# Mutating an antibody Fv against copper resistance protein NlpE

Target, NlpE from Bacteroidia (possibly one domain; its residues carry no prefix): MKQKLFLPILLIAVLFSACKKESTNDKQSEHSDSVIAVIHGSDSTTTAKTTIDWEGEYKGILPCEDCDGMEISLTLNFDYTFSQSISYIGKGGPYESQGNFEWGGSENIIVLKFEDGSQAKYLVSEEMITLLDENGERQGDEYVLRK

Starting Fv (heavy chain H: and light chain L:, each numbered sequentially): VH: EVQLVQSGPELKKPGASVKVSCKASGYTPFVYTMNWVRQAPGQGLEWMGWIPDPNEPPTYADDFKGRFVFSLDTSVSTAYLQISSLKAEDTAVYYCERLFPISNWGQGTLVTVSS VL: DIQVTQSPSSLSASVGDRVTITCITSTDEEYLANWYQQKPGKVPKLLISGTKNLLPGVPSRFSGSGSGTDFTLTISSLQPEDVATYYCLQYNRSSKTFGQGTKVEIK

Backbone model:
């Protein structure tokens, strides 16, 4: 079994993409608005869903245990559907899949729900999405798909 | 490569309970979704249900509603199948399976229920 | 839950023969199909996902086709190592159902 070395990173609040990430780590703000002007965010209703141009096609090469990489094209549609194409570099593809996604993580995370019941979680930020692990934590910079 | 390692075989009497574990070892970049599949001796595969997320309820196939309970402990990357009030017809091999990105099966756990 | 029927339940064919296994349900819902191979004493192995996607390392003599509720696994030229039981799994987001299996043997 090949294991990627990673340090679990609890990414609760802010990606420094020089943009409008809102903080989601203040549980008291569930009963009142709080304005957090860190970098570009300005109020408690500021989320990736509401402030980032998230629809469109994201591409990248994610780590692959048994191949030279997974070349992924992921398209997010404004009707909350997605489509995905994966090629296993040196092995085969493309393999097409699709489904619906839902917003979570206080509207900063999308949860892709594939037709076979599998899921993937991505943190949404300006011009990129970052694949999260099974615990909802970041895995490193190589797990990014970009517009 | 991701491996799913299940707990060892169980010999139980009718009326007892059993808990089968399925530990994921290795790296899995996607959210934890685990299927459970039963195969009685000499029989075909039966999909029992799945658990997609620790924050979402599991789904059970009709024949597995009641005595069968799926759970996850993501802190140790382990899925569980608990069967209560064991009956002789529960004698089977129980598999865990994860489909994405590449299908991976546990080695199976034989549960034998006899008096 | 739905009922999924594989045909035939068993077959015996010669090396080099074309083998076709069908997997059908009688509903109006739309499904995808996976195909699994299980050799005696082994865990099942996924061959085909999403109806037609041949998994890495699976020989090209295997192919999947179909849509809706009717699906087919084809082995274009049966080989001795293909002796196994084959299962289809029809699925959508809400349910998954295995066919009863097709045992393939060499004459």
């Amino acid at each position: 079994m090949k294991q990627k070395l990673f340090l679990p990173i609890l990414l609760i609040a802010v990606l420094f993409s020089a943009c409008k990430k809102e903080s989601t780590n203040d549980k008291q703000s569930e009963h009142s608005d709080s304005v957090i002007a860190v970098i570009h965010g300005s109020d408690s209703t500021t989320t990736a869903k509401t402030t980032i141009d998230w629809e469109g096609e994201y591409k990248g090469i994610l780590p692959c245990e048994d191949c030279d990489g997974m070349e992924i094209s992921l398209t997010l549609n404004f009707d909350y559907t997605f489509s995905q194409s994966i090629s296993y570099i040196g092995k085969g593809g493309p393999y097409e899949s699709q489904g619906n996604f839902e917003w979570g993580g206080s509207e900063n995370i999308i949860v892709l729900k594939f037709e076979d019941g599998s899921q993937a979680k991505y943190l949404v930020s300006e011009e990129m999405i970052t694949l999260l692990d099974e615990n909802g934590e970041r895995q490193g910079d190589e797990y990014v798909l970009r517009k | 490569e991701v491996q799913l390692v299940q707990s060892g075989p169980e010999l139980k009497k009718p009326g007892a309970s059993v808990k089968v574990s399925c530990k994921a070892s290795g790296y899995t970049p996607f959210v934890y979704t685990m299927n459970w599949v039963r195969q009685a001796p000499g029989q075909g595969l039966e999909w029992m249900g799945w658990i997609p997320d620790p924050n979402e309820p599991p789904t059970y196939a009709d024949d597995f509603k009641g005595r069968f309970v799926f759970s996850l402990d993501t802190s140790v990357s382990t899925a569980y199948l608990q069967i209560s009030s064991l009956k002789a017809e529960d004698t089977a091999v129980y598999y865990c399976e994860r489909l994405f990105p590449i299908s991976n099966w546990g080695q199976g756990t034989l549960v034998t229920v006899s008096s | 839950d739905i009922q999924v029927t594989q045909s035939p339940s068993s077959l015996s064919a010669s090396v080099g023969d074309r083998v076709t296994i069908t997997c059908i349900t009688s509903t109006d819902e739309e499904y995808l199909a996976n195909w699994y191979q299980q050799k005696p004493g082994k865990v099942p192995k996924l061959l085909i996902s999403g109806t037609k996607n041949l998994l890495p390392g699976v020989p090209s003599r295997f192919s999947g086709s179909g849509s809706g509720t009717d699906f087919t696994l084809t082995i274009s030229s049966l080989q001795p190592e293909d002796v196994a039981t084959y299962y289809c799994l029809q699925y959508n987001r809400s349910s998954k159902t295995f066919g009863q299996g097709t045992k393939v043997e060499i004459k």

All structures and binding effects here are model predictions, so experiments might show something different.

## Step 1: H:Y27I

In CDR-H1, H:Y27 hydrogen-bonds to Q139 and Y143 and rests against the latter. What happens without its ring and hydroxyl?

Predicted affinity hardly moves, and the baseline stays. The Fv shifts, leaving isoleucine just grazing E65, so those hydrogen bonds seem dispensable.

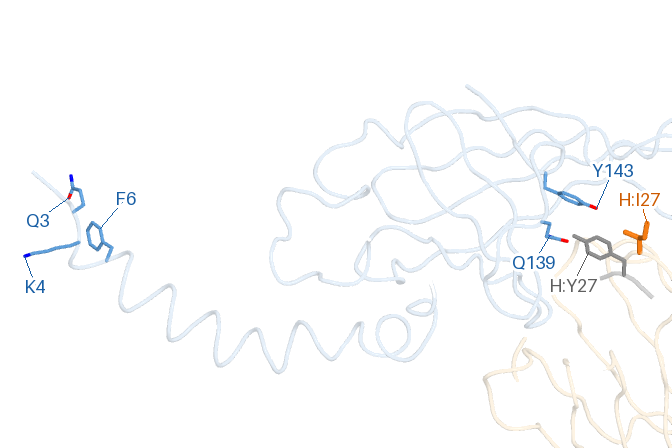
H:Y27I near Q139 and Y143, with the old side chain gray, the new one orange and target residues blue. These views use one predicted model apiece and draw its polar contacts as dashes; some don't hold up in repeat predictions, and the text doesn't count them.

## Step 2: H:V31S

H:V31, also in CDR-H1, lies against Q119 and K121. How does a small polar residue compare?

The design ranks better and becomes the baseline. Serine keeps the Q119 contact, and the Fv resettles with H:F30 against M70. The gain may come from this repositioning more than from serine itself.

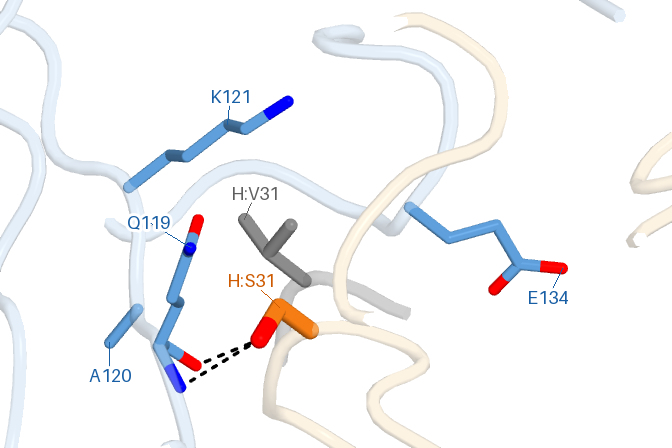
H:V31S beside Q119, A120 and K121.

## Step 3: H:F30I + H:T33S

Within the same loop, H:F30 touches M70 and L131, and H:T33 touches G117. What does trimming both do?

The modelled interaction gets stronger, and both mutations carry forward. Isoleucine retains M70 and serine skims S118, while H:T28 reaches Y143 and H:Y32 reaches D133. Smaller side chains may let the loop seat more closely, though neither can be credited alone.

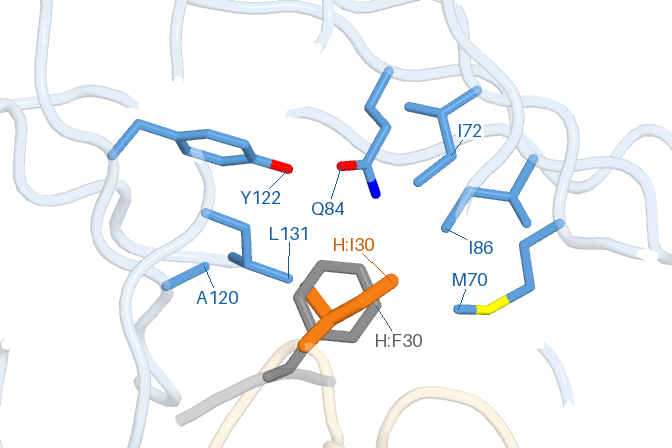
H:F30I among M70, I72, I86 and L131.

## Step 4: L:L32V

L:L32 in CDR-L1 leans on E115. Does its length matter?

The variant ranks about the same and is not adopted. Valine makes no lasting target contact, but new packing elsewhere, including H:L99 against D116, may compensate.

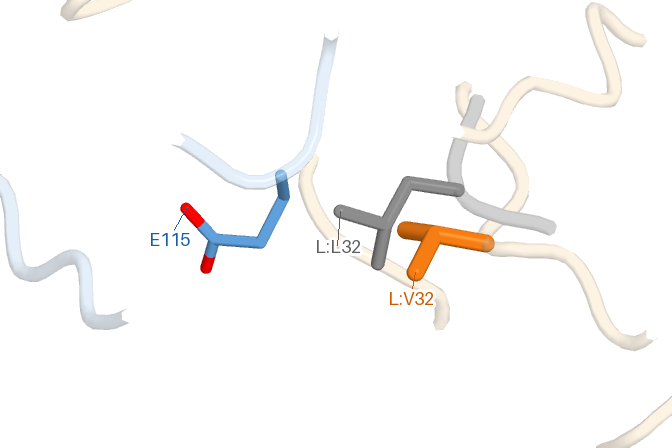
L:L32V beside E115.

## Step 5: H:I30F + L:L55Q

H:I30 sits against M70, while L:L55 in CDR-L2 only brushes Y95. How do a restored ring and a new amide fare?

Predicted affinity falls, so the baseline stands. Phenylalanine trades M70 for F114, A120 and L131, glutamine stays marginal, and H:P101 loses its packing against Y88. The ring may seat the loop less well, consistent with step 3, but glutamine could contribute.

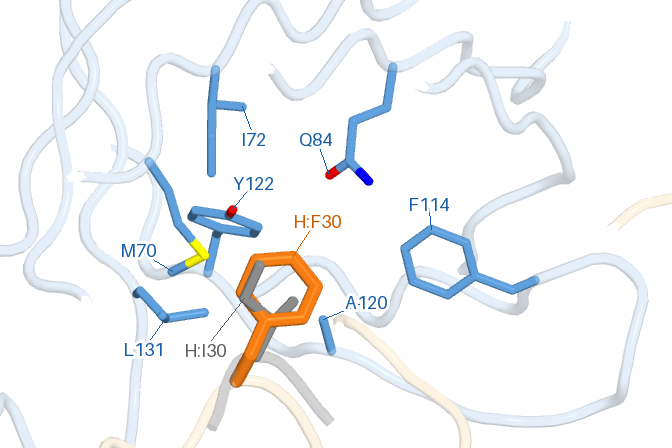
H:I30F among M70, F114, A120 and L131.

## Step 6: H:D53V + H:F100A

H:D53 in CDR-H2 touches Q119 and forms a salt bridge with K121. H:F100 in CDR-H3 meets F114. What follows from removing the charge and the ring?

The design ranks far worse and is dropped. Valine keeps Q119 but cannot pair with K121, alanine has no stable contact, and the Fv moves. Losing either the ion pair or the hydrophobic contact could be responsible.

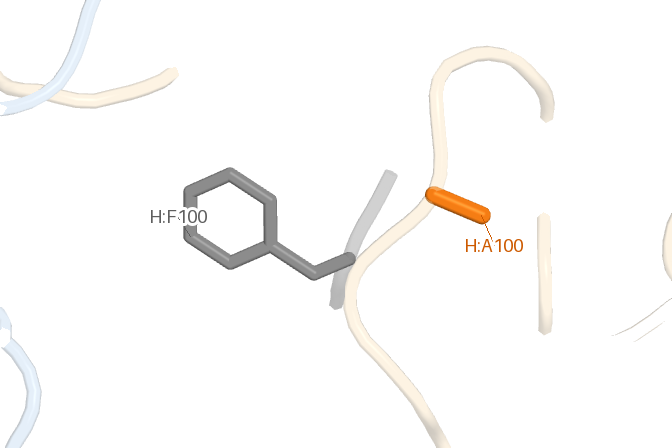
H:F100A, with the earlier binder laid onto the new pose and no target residue near enough to draw.

## Step 7: H:S31R + H:Y32I + H:P52T

H:S31 hydrogen-bonds to the Q119 backbone, H:Y32 lies against D133 and E134, and H:P52 in CDR-H2 skims G117 through Q119. What does replacing all three do?

It is predicted to impair binding greatly, and none is kept. Arginine gains a salt bridge with D116, isoleucine bonds backbone to backbone with Q119, and threonine remains peripheral. Yet the pose changes and H:T28 leaves Y143, suggesting that the new bonds cost the wider fit.

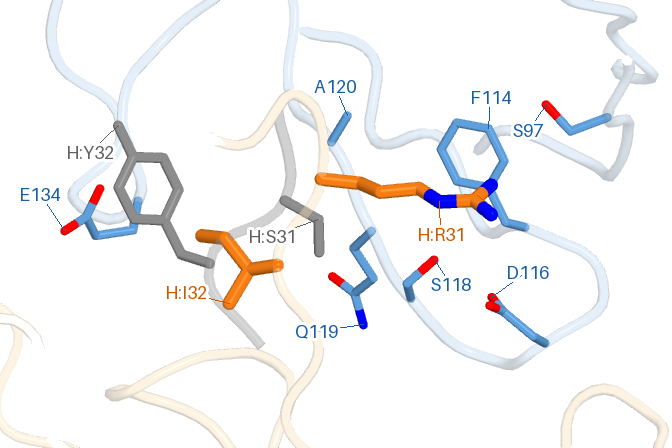
H:S31R + H:Y32I near F114, D116, Q119 and E134.

## Step 8: H:I30E

H:I30 still contacts M70. How does a carboxylate behave here?

By the model, this variant is much less likely to bind, and it is discarded. Glutamate lies against F114 in a shifted pose, and H:S31 loses its bond to Q119. Stripping water from a charge in such hydrophobic surroundings is probably costly.

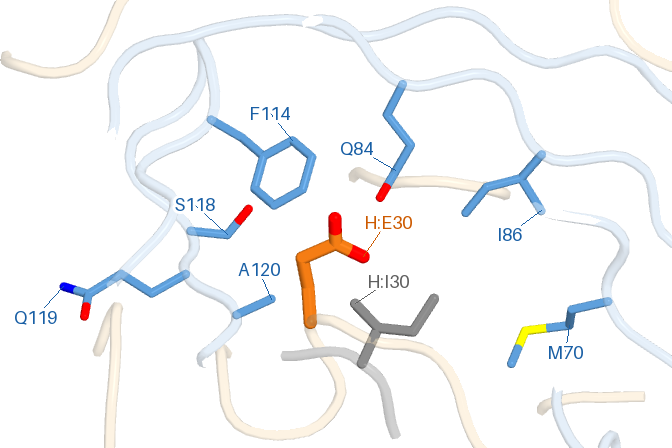
H:I30E among M70, I86 and F114.

## Step 9: L:N92D

L:N92 in CDR-L3 sits at the fringe of E115 and D116. Does a negative charge register there?

Predicted affinity is essentially unchanged, as is the baseline. Aspartate makes equally faint contact, perhaps staying wet enough for water to screen any repulsion.

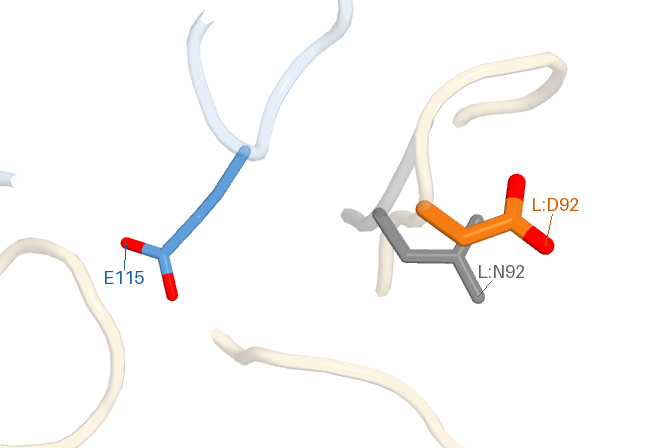
L:N92D near E115.

## Step 10: H:P101F + L:K96Y

H:P101 in CDR-H3 touches M70 and Y88, and its backbone hydrogen-bonds to Y88. L:K96 in CDR-L3 rests on D116 and bonds to its backbone. What do aromatic rings do here?

The modelled interaction gets much weaker, and the pair is set aside. Tyrosine preserves the D116 contacts, while phenylalanine moves to I86, S97 and F114. Losing proline's rigidity, or lysine's charge beside an acid, may explain the drop.

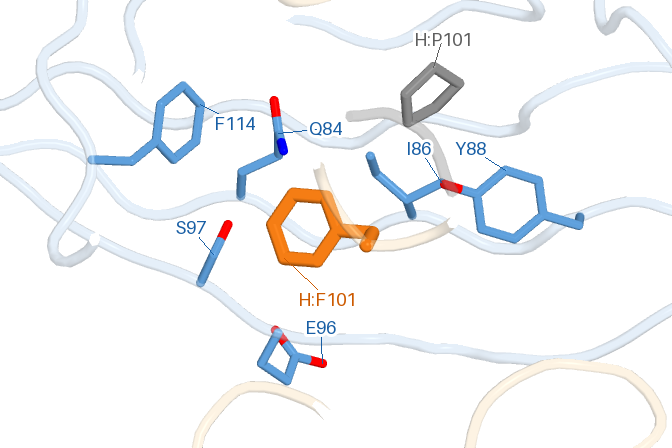
H:P101F near I86, Y88, S97 and F114, with the earlier binder laid onto the new pose.

## Step 11: H:S31V + H:F100L + L:R93Q

H:S31 bonds to the Q119 backbone, and H:F100 touches F114. L:R93 in CDR-L3 lies against K113 and hydrogen-bonds to N100 and the backbones of K113 and F114. How does this combination compare?

Predicted affinity rises, making it the new baseline. Valine now meets F114 and S118, unlike at the start, and leucine spans F114, E115 and D116. Glutamine keeps arginine's bonds, adds packing on E115 and G117, and pairs backbones with E115. Elsewhere, H:G26 gains a backbone bond to E65.

Closer packing around F114 and removing a positive charge beside K113 could both help, but their shares cannot be separated.

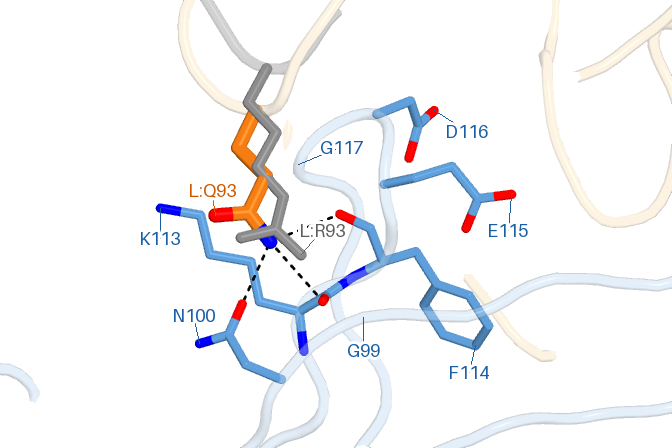
L:R93Q beside N100, K113, F114 and E115.

## Step 12: H:Y32A + H:S33P + L:Y91L

H:Y32 covers D133 and E134, H:S33 hydrogen-bonds to S118, and L:Y91 in CDR-L3 contacts E115 and D116. What if all three become nonpolar?

The variant ranks far worse and is not retained. The model cannot place it with confidence, so its contacts are unknown. Losing two rings while proline constrains CDR-H1 could plausibly disrupt the interface.

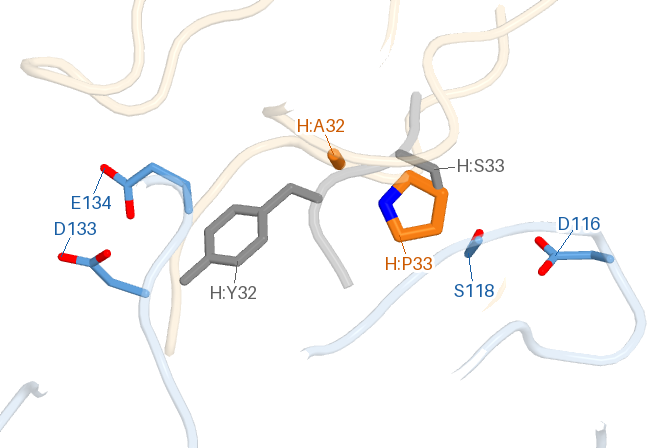
H:Y32A + H:S33P near S118, D133 and E134, with the variant laid onto the baseline's pose.

## Step 13: H:G26N + H:Y32K

H:G26 in CDR-H1 bonds to E65 through its backbone, and H:Y32 again lies against D133 and E134. How do asparagine and lysine fare?

Predicted affinity falls sharply, leaving the baseline in place. Lysine forms a salt bridge with E134, but asparagine has no lasting contact, the Fv shifts, and H:Y27 and H:T28 lose packing. One ion pair apparently cannot make up for the displaced loop.

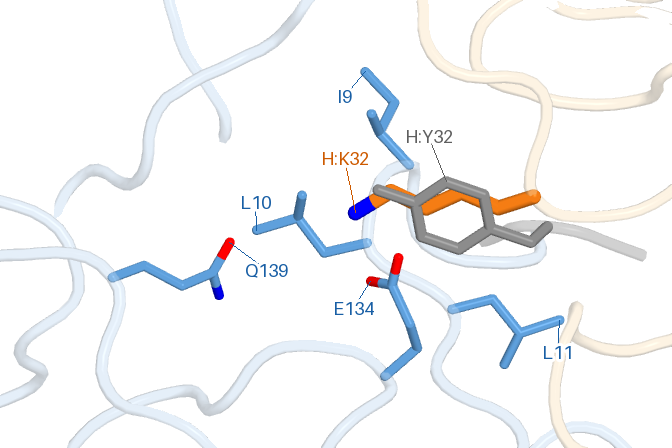
H:Y32K near E134 and Q139, with the earlier binder laid onto the new pose.

## Step 14: H:P101I

H:P101 now rests against I86. What does a branched hydrophobic side chain do in its place?

It is predicted to impair binding and is not kept. Isoleucine only grazes Q84, I86, Y88 and Y95, and H:I30 loses F114. Proline probably holds CDR-H3 in a shape that hydrophobicity alone cannot supply.

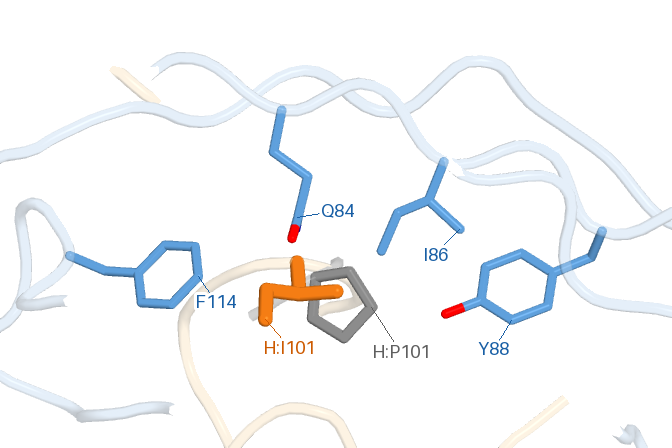
H:P101I near Q84, I86, Y88 and F114.

## Step 15: H:L99I + H:I102M

In CDR-H3, H:L99 contacts D116 and H:I102 contacts Y95. Do such conservative swaps matter?

The modelled interaction gets weaker, so both original residues stay. Methionine reaches Y88 as well as Y95, but isoleucine nearly loses D116, and CDR-H1 gives up contacts with L62, E65 and Y143. Changed branching in one loop may disturb its neighbor.

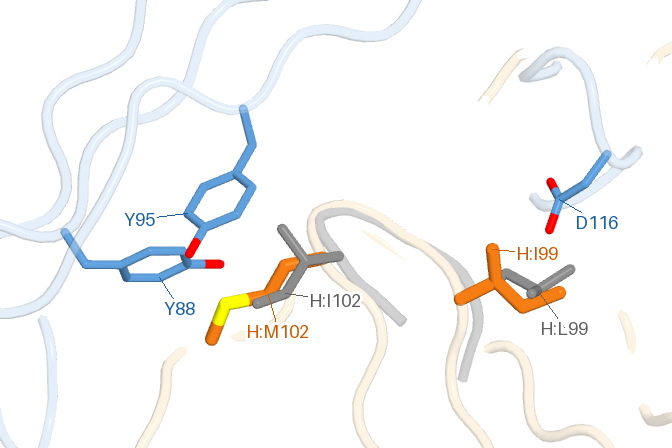
H:L99I + H:I102M near Y88, Y95 and D116.

## Step 16: H:T28M + H:P29M

In CDR-H1, H:T28 touches L62, M70 and Y143 and hydrogen-bonds to the P63 backbone, while H:P29 just brushes L131. What do two methionines change?

The design ranks about level with the baseline, which remains. H:M28 keeps M70 and Y143 but loses L62 and P63, and H:M29 finds no stable partner. The contacts do not explain why these losses cost so little.

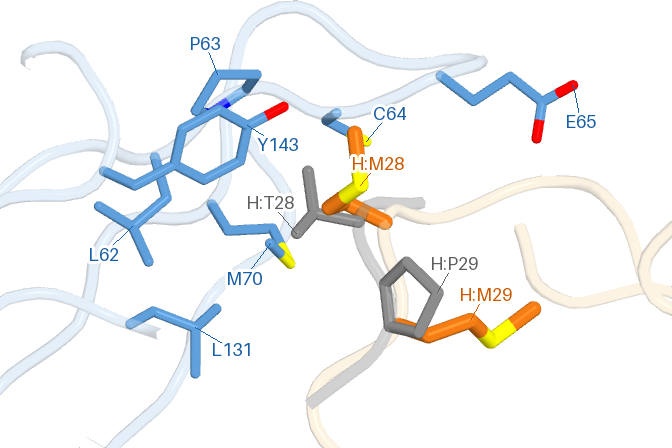
H:T28M + H:P29M near L62, P63, M70 and Y143.

## Step 17: H:G26E + H:P101L

H:G26 bonds to E65, and H:P101 touches I86. How do larger residues at both sites compare?

By the model, the variant is less likely to bind, and it is left behind. Leucine contacts both I86 and F114, but glutamate loses E65, and H:T28 loses L62 and its P63 backbone bond. Charge repulsion from E65 or altered backbone preferences in either loop may be the cause.

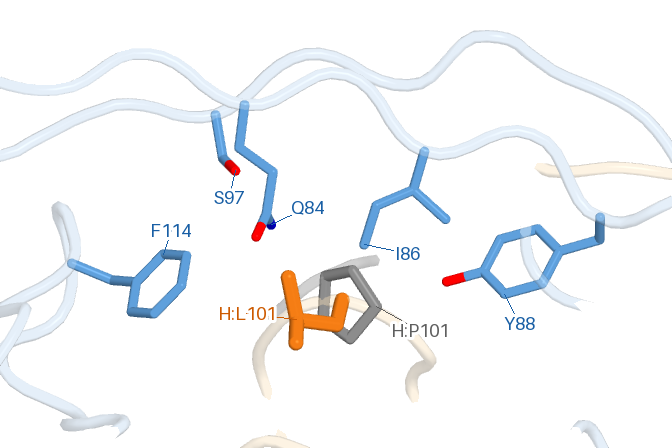
H:P101L near I86, Y88 and F114.

## What NlpE asks of a binder

The best design comes from step 11 and ranks far better than the start, with a confidently predicted interface. It carries H:F30I + H:T33S + H:F100L + L:R93Q, with H:V31 back to its original identity.

Final sequence: VH: EVQLVQSGPELKKPGASVKVSCKASGYTPIVYSMNWVRQAPGQGLEWMGWIPDPNEPPTYADDFKGRFVFSLDTSVSTAYLQISSLKAEDTAVYYCERLLPISNWGQGTLVTVSS VL: DIQVTQSPSSLSASVGDRVTITCITSTDEEYLANWYQQKPGKVPKLLISGTKNLLPGVPSRFSGSGSGTDFTLTISSLQPEDVATYYCLQYNQSSKTFGQGTKVEIK

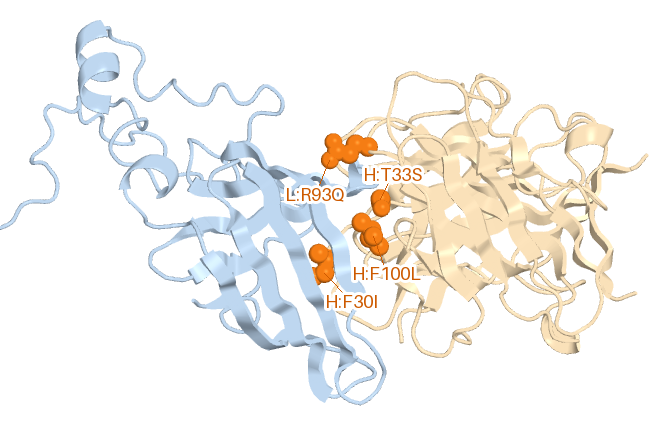
The final complex, with the target pale blue, the binder pale orange and side chains that differ from the start as orange spheres.

The predictions favor moderately sized aliphatic residues around M70 and F114: H:I30, H:L100 and, in the final pose, H:V31. Beside them, they favor proline at H:101 against I86, with H:L99 and H:I102 reaching D116 and Y95.

Around this core, the preferred design uses small or neutral hydrogen-bonding residues: H:G26 at E65, H:S33 at S118, and L:Q93 along K113 to E115. It also keeps H:Y32 against D133 and E134, and L:Y91 and L:K96 against D116. Apart from H:I30 and H:P101, these preferences rest largely on combined mutations. H:28, H:29, L:32 and L:92 tolerate the substitutions tried.

The model argues against placing a negative charge at H:30 or replacing H:P101, and less directly against shrinking H:100 to alanine or replacing H:G26 or H:Y32. New salt bridges deserve caution too, since those to D116 and E134 both come with a shifted pose and much lower predicted affinity.